Interviewer: The target is a putative polyhydroxyalkanoate system protein from Parvularcula: MARPVTVTISHEHSKEEARRRLDEGIGKLTSQFGSLAKVKHDWRGDTLDFKVRAMMQSVNGNIDVFDDYVRITVVLPDLLAGMAEKVTNNIQKQGQILLEKK

The starting binder is a nanobody: QVQLQESGGGLVQAGGSLRLSCAASGNIYPVEDMGWYRQAPGKERELVASITVLGIALYADSVKGRFTISRDNAKNTVYLQMNSLKPEDTAVYYCAAEYFYPDDDTASDNDDNIYWGQGTQVTVSS

A model of the two together, with the target as the first chain:
């Protein structure tokens, strides 16, 4: 049974800058994992739809960008459902770093 | 396109072992992931095990500790060593290979990126 994981991360950027940082972050993941996983993404207005394929599994999700936060939703396949807490924690940490105002 | 040829299926007594092989040939796109699925009568096809080009493996919970997936990248061949077989393992086993098309970077359904073998019957008698 697929299990959705939802994480909310505050930010102090404009929507445009938040989108730019998220796009950069996806690009880094694609480069880092290119031979182990295929990452696809597409912007739909202020929503980034993404799919990660690895080990014949699909992890689908989206990132909704709002004025002062983003909402990240990841749908874990059944084989990875036990990792929901780890996925939540890692998304929170990496998202905060990516959207941190410096 | 990619052609997949399975071998090694058959009839075995419970507790026995079988080794499945599947060779991929044909078009030159790199095969990223290989794996085995199975389908019992009246049930949906399910993932048994998958393995990346670097040898990282994922197993269904029902086969962990009993089945081992491996691959030989030089031959584009994947293997499934099945030990401690149970009647519940009876199914048609399908080899699968996945590759990524160049320029396919949209978030869309990619079922047509997976190639399937014809299947090999594994029957485990009690």

Where do they meet?

Designer: CDR1, CDR2 and framework Leu47 gather around the target's Met55 and Met56 loop, with target Leu36 and Leu79 nearby. CDR3 reaches strands bearing the target's Lys38, Lys40 and Arg53. Numbering runs sequentially along each chain, not by antibody convention. Every structure and effect here comes from a computed prediction, not a measurement.

Interviewer: Would a design with I56V and L58I outcompete the starting one?

Designer: No, it is predicted to lose. Binder Ile56 rests against target Leu36, and binder Leu58 against target Met55, Gln57 and Leu79. The mutant has no reliable pose. Both replacements remain hydrophobic, so size or branching may matter.

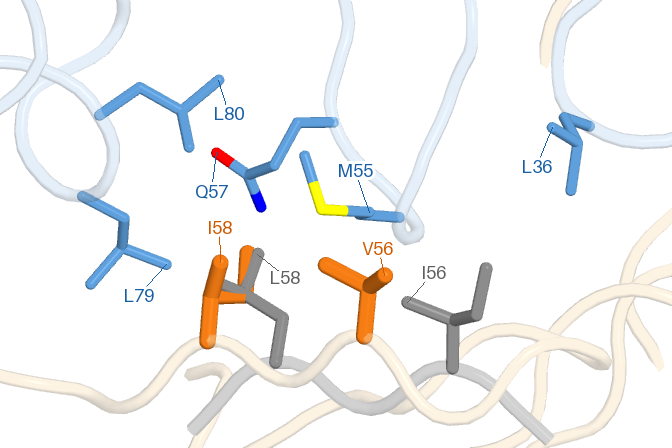
I56V and L58I near target Leu36, Met55 and Leu79, with old side chains gray, new ones orange and target residues blue. Dashes in these pictures mark polar contacts in a single prediction; a bond that most other predictions lack is treated as absent in the text.

Interviewer: Does the design with D33M and L54Y bind less well than the parent sequence, our best so far?

Designer: Yes, less well in the prediction. Binder Asp33 hydrogen-bonds to the backbone of target Met55 and Met56, which methionine's side chain cannot mimic, while tyrosine adds bulk beside target Leu36. With the new pose uncertain, either could be responsible.

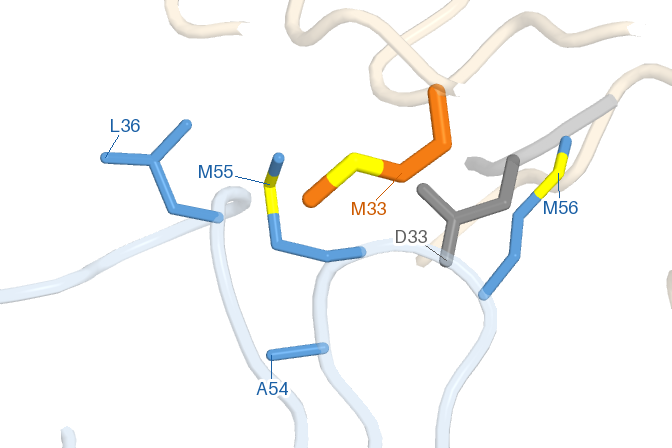
D33M beside target Met55 and Met56.

Interviewer: Would D33M with D104E leave binding unaffected?

Designer: No, predicted binding drops sharply. Alongside the change at 33, this lengthens binder Asp104, which forms a salt bridge with target Lys40 and a backbone hydrogen bond to target Lys38. The charge is preserved, but no dependable pose emerges to explain the loss.

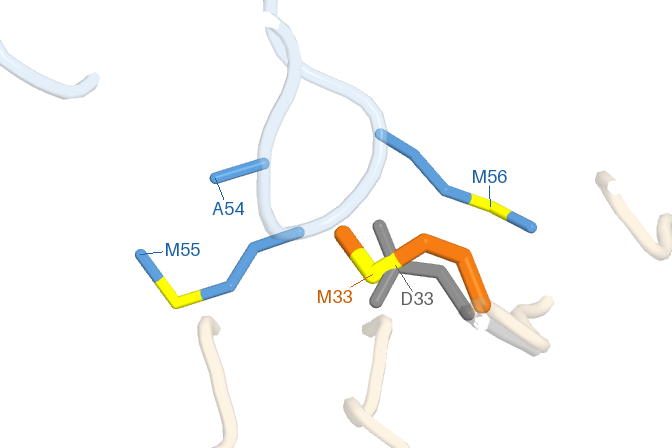
D33M overlaid on the parent pose, near target Met55 and Met56.

Interviewer: Characterise the outcome of T106K with A107L.

Designer: Improved predicted binding, and both mutations enter the parent sequence. The old residues only graze the target. Now binder Lys106 meets target Asp42, while Leu107 lies across target Lys40, His41, Asp42, Asp49, Phe50 and Lys51. Binder Leu107 and Ser108 also gain backbone hydrogen bonds to that Asp42. Leucine plausibly covers strand surface beyond alanine's reach, including the lysines' hydrocarbon stems, though the mutations share the credit.

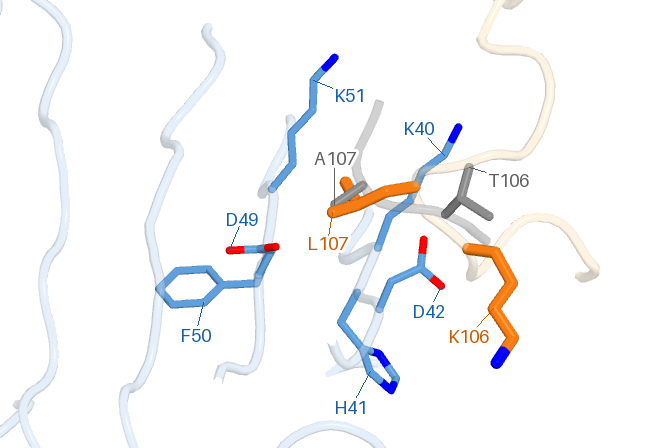
T106K and A107L by target Lys40, Asp42 and Lys51.

Interviewer: Would Y101M with D105T outcompete the parent sequence?

Designer: Plausibly not; they are modelled as evenly matched, so the parent stays. Binder positions 101 and 105 keep their hydrogen bonds to target Lys38 and His41. These use the binder's backbone, which may explain the tolerance.

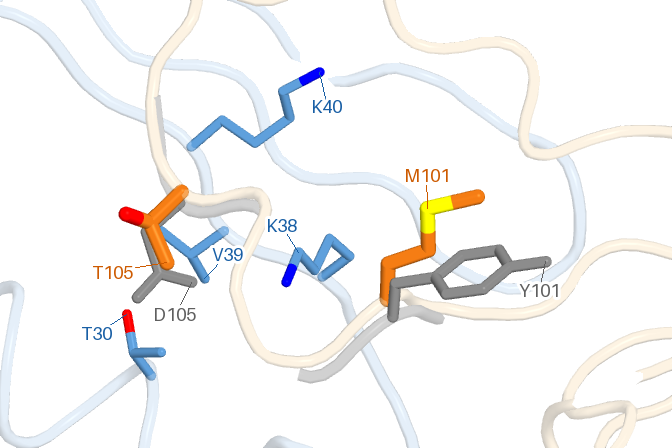
Y101M and D105T near target Lys38, Val39 and Lys40.

Interviewer: Does the L58E design bind less well?

Designer: Yes, it is predicted to bind far less well. Glutamate loses leucine's contacts with target Met55, Gln57 and Leu79, and binder Thr52 comes away from that methionine too. This lone mutation suggests that the largely hydrophobic patch accommodates a negative charge poorly.

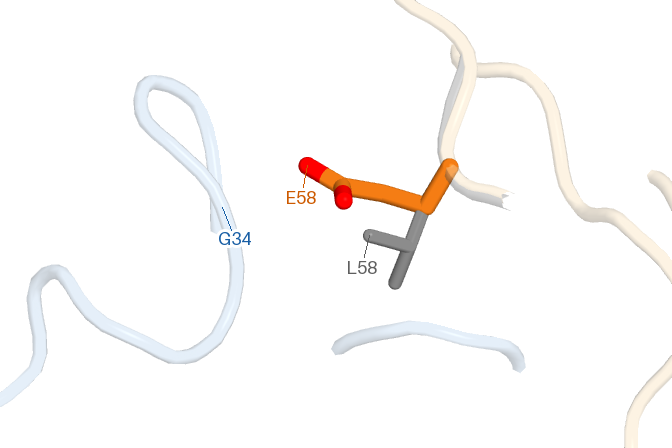
L58E near target Gly34, with the old binder overlaid on the new pose.

Interviewer: Is it true that G35E with L107D would leave binding unaffected?

Designer: No, computed binding falls steeply, leaving no trustworthy pose. Binder Gly35 sits just within reach of target Met56, where glutamate may not fit. Aspartate at 107 would swap leucine's broad packing for a negative charge near target Asp42 and Asp49. Either could be costly.

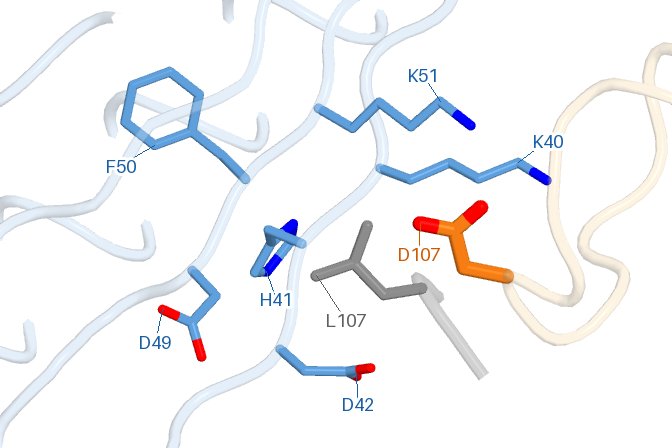
L107D overlaid on the parent pose, near target Asp42, Asp49 and Lys51.

Interviewer: How would you characterise F100I with L107F?

Designer: Impaired binding, as modelled. Binder Phe100 lies against target Ala37, Lys38 and Arg53, whereas isoleucine only brushes that lysine. Binder Phe107 retains leucine's neighbours but loses the backbone bond to target Asp42, and binder Tyr101 loses its bond to target Lys38. Gains elsewhere apparently fail to compensate.

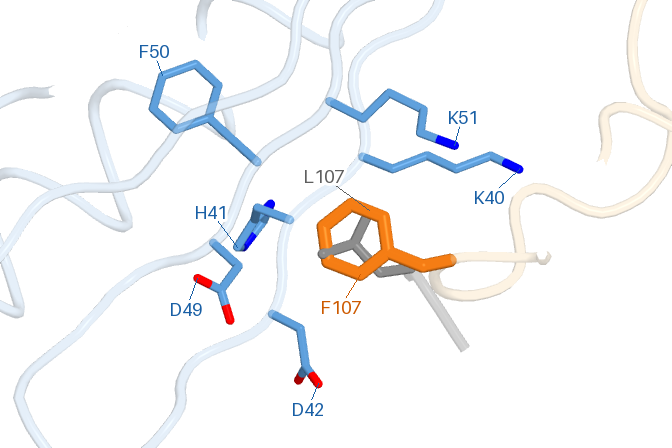
L107F against target Lys40, Asp42 and Lys51.

Interviewer: Would D33E with G35A beat the parent sequence?

Designer: No, it is expected to lose by a wide margin. Binder Asp33 bonds to the target's Met55 backbone, and both mutated positions adjoin target Met56. Enlarging them may crowd that loop, though the new pose is too uncertain to confirm it.

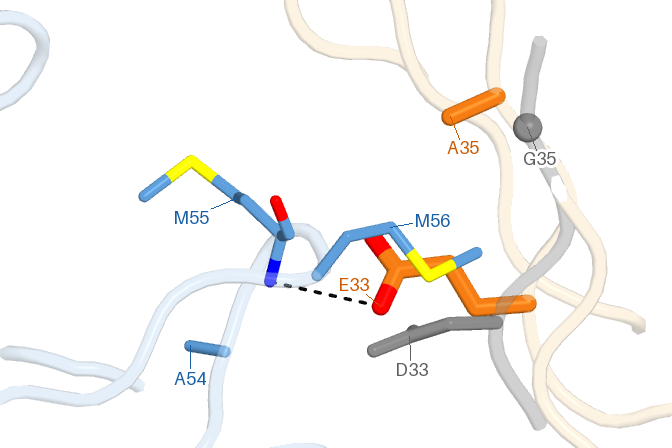
D33E and G35A beside target Met55 and Met56.

Interviewer: Does the T52N design bind less well?

Designer: No, it is predicted to bind better and becomes the parent sequence. Threonine presses against target Met55, while asparagine only skims it and target Leu36. Binder Asp33 and Ile56 pick up contact with Met55 as binder Leu58 loses it, and binder Glu98 replaces Asp33 against target Met56. This reshuffle does not clearly explain the gain.

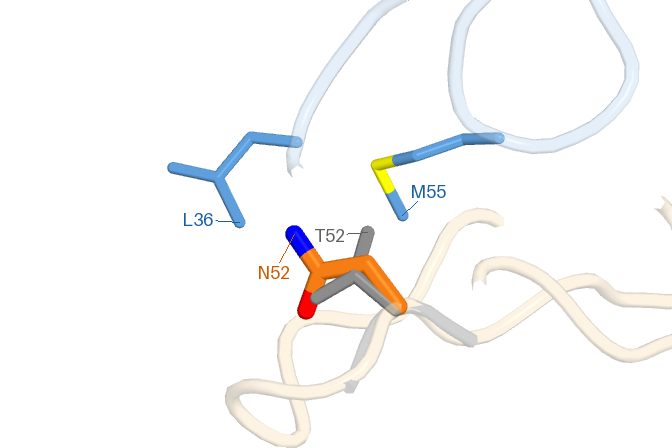
T52N near target Leu36 and Met55.

Interviewer: Would E32P with L107W leave binding unaffected?

Designer: Yes, essentially unaffected in the prediction, and neither is kept. Proline gives up glutamate's hydrogen bond to target Ser35. Tryptophan covers much the same strand surface as leucine, without the backbone bond to target Asp42. Added packing on target Met55 and Leu36 may offset the losses.

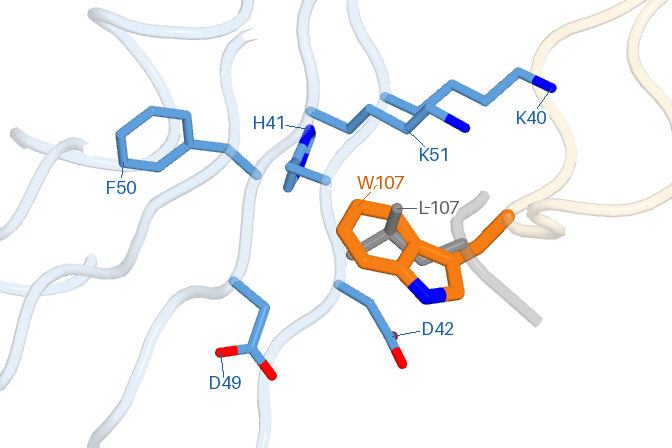
L107W against target Lys40, Asp42 and Lys51.

Interviewer: Characterise the outcome of E32V with N52M.

Designer: Weaker predicted binding. Binder Val32 touches target Ser35 and Leu36 but loses the hydrogen bond to the serine. Binder Met52 settles against target Met55, while binder Leu47, Ile56 and Phe100 each lose some packing. New hydrophobic contacts may come at their neighbours' expense.

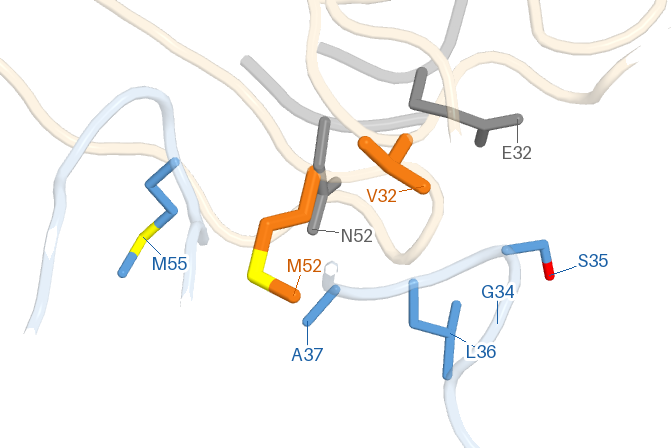
E32V and N52M near target Ser35, Leu36 and Met55.

Interviewer: Would A57T with D104N outcompete the parent sequence?

Designer: Plausibly not; the predictions are about level, so the parent stands. Binder position 57 stays at the fringe of target Met55. Binder Asn104 keeps the backbone bond to target Lys38 but loses the salt bridge to target Lys40, suggesting that this charge pair is dispensable here.

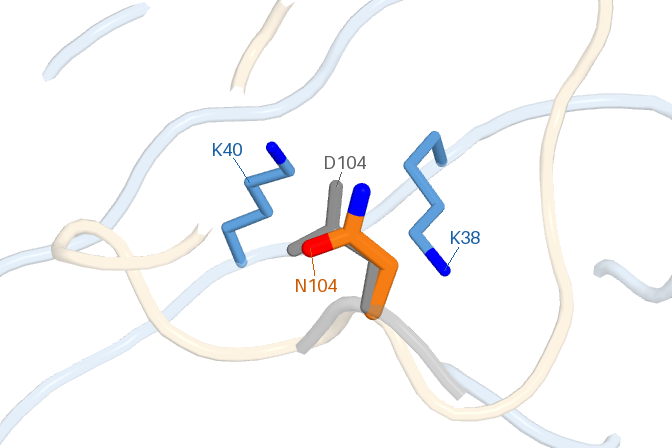
D104N beside target Lys38 and Lys40.

Interviewer: Does the design with I56L and L58Y bind less well?

Designer: Yes, according to the prediction. Yet binder position 56 still meets target Met55, and 58 still meets target Gln57 and Leu79. These contacts leave the decline unexplained.

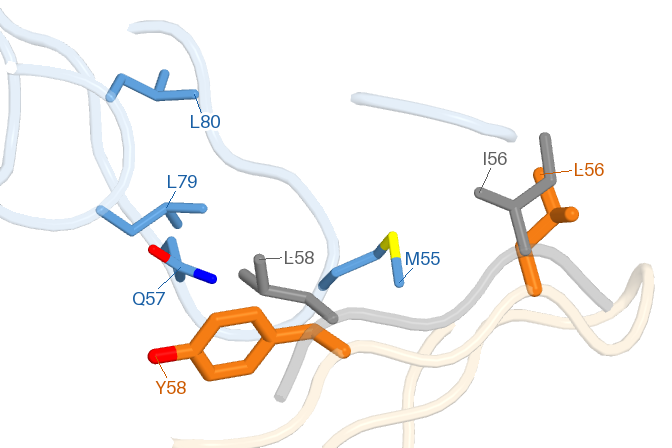
I56L and L58Y near target Met55, Gln57 and Leu79.

Interviewer: Is it true that S50M would leave binding unaffected?

Designer: No, binding is expected to drop. Methionine still touches target Met55 and Met56, but serine's hydrogen bond to the Met55 backbone disappears, and binder Leu47 and Glu98 lose contact with target Met56. A small hydroxyl side chain seems to suit this spot better.

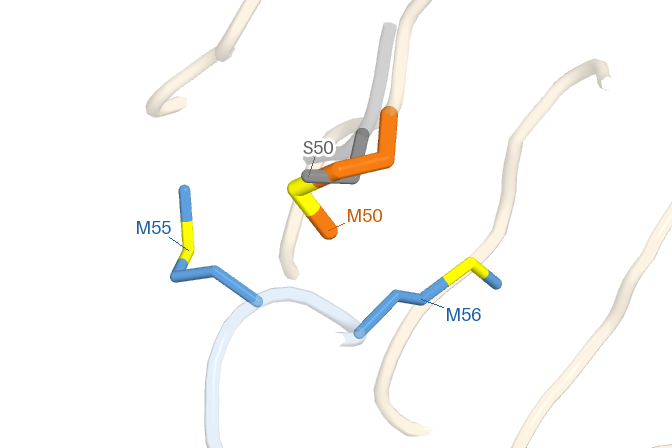
S50M beside target Met55 and Met56.

Interviewer: How would you characterise E32N with D33V?

Designer: Improved predicted binding, so both join the parent sequence. Binder Asn32 hydrogen-bonds to the backbone of target Ser35, the residue glutamate also engaged. Binder Val33 gives up aspartate's hydrogen bond but nestles against both target Met55 and Met56, and binder Asn52 and Leu58 close on Met55. Compact valine may fit where longer methionine and glutamate do not, although none appears as a lone mutation.

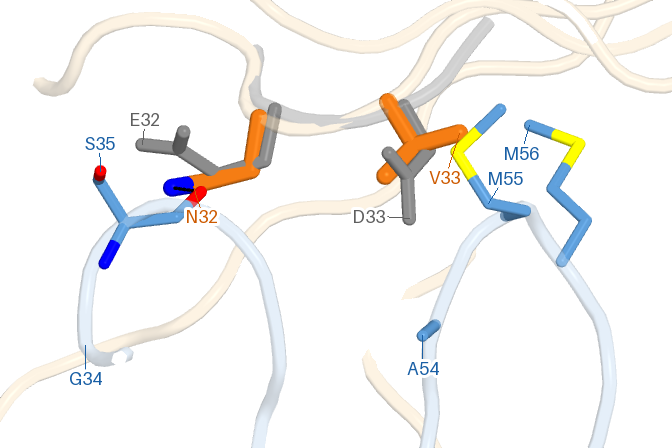
E32N and D33V near target Ser35, Met55 and Met56.

Interviewer: Would F100Y with D105T outcompete the parent sequence?

Designer: Plausibly not; computed binding is similar, and the parent is retained. Binder Tyr100 preserves most of phenylalanine's packing and hydrogen-bonds to the target's Arg53 backbone. Binder Thr105 loses a salt bridge to target Lys38 but keeps its backbone bond with target His41.

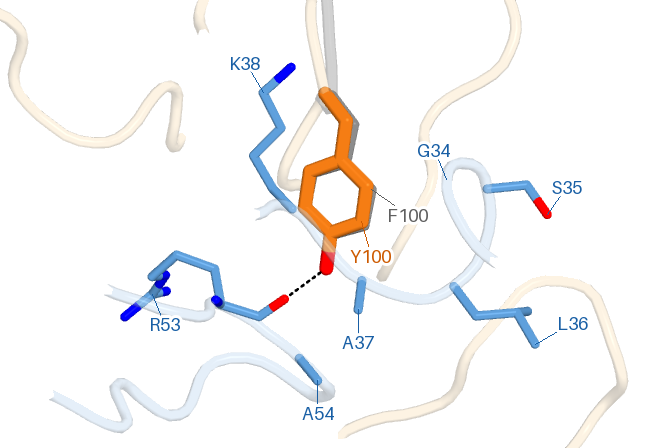
F100Y among target Ser35, Leu36, Lys38 and Arg53.

Interviewer: Which design is best overall?

Designer: The one carrying E32N, D33V, T52N, T106K and A107L, predicted to bind far better than the start, with a confidently modelled interface: QVQLQESGGGLVQAGGSLRLSCAASGNIYPVNVMGWYRQAPGKERELVASINVLGIALYADSVKGRFTISRDNAKNTVYLQMNSLKPEDTAVYYCAAEYFYPDDDKLSDNDDNIYWGQGTQVTVSS

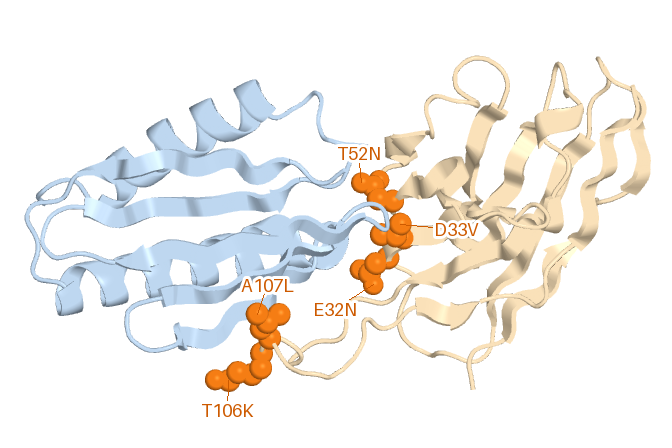
The final complex, with the target pale blue, the binder pale orange and side chains that differ from the start as orange spheres.

Interviewer: What does this target want from a binder?

Designer: The predictions favor a close fit around target Met55 and Met56. On the binder, that means compact valine at 33, small hydrogen-bonding serine at 50, asparagine at 52 and leucine at 58, supported by framework Tyr37 and Leu47, with Asn32 reaching target Ser35.

Along the target's strands, they favor an aromatic ring at binder position 100, a sizeable hydrophobic residue such as leucine at 107, and backbone hydrogen bonds from 101, 104 and 105, whose side chains seem more forgiving. Binder Glu98 and Asp112 pair with target Arg53, though no mutation tests them.

They disfavor glutamate at binder position 58 and methionine at 50. Less certainly, since the evidence comes from paired mutations, they also argue against long side chains at 33, anything larger than glycine at 35 and a negative charge at 107.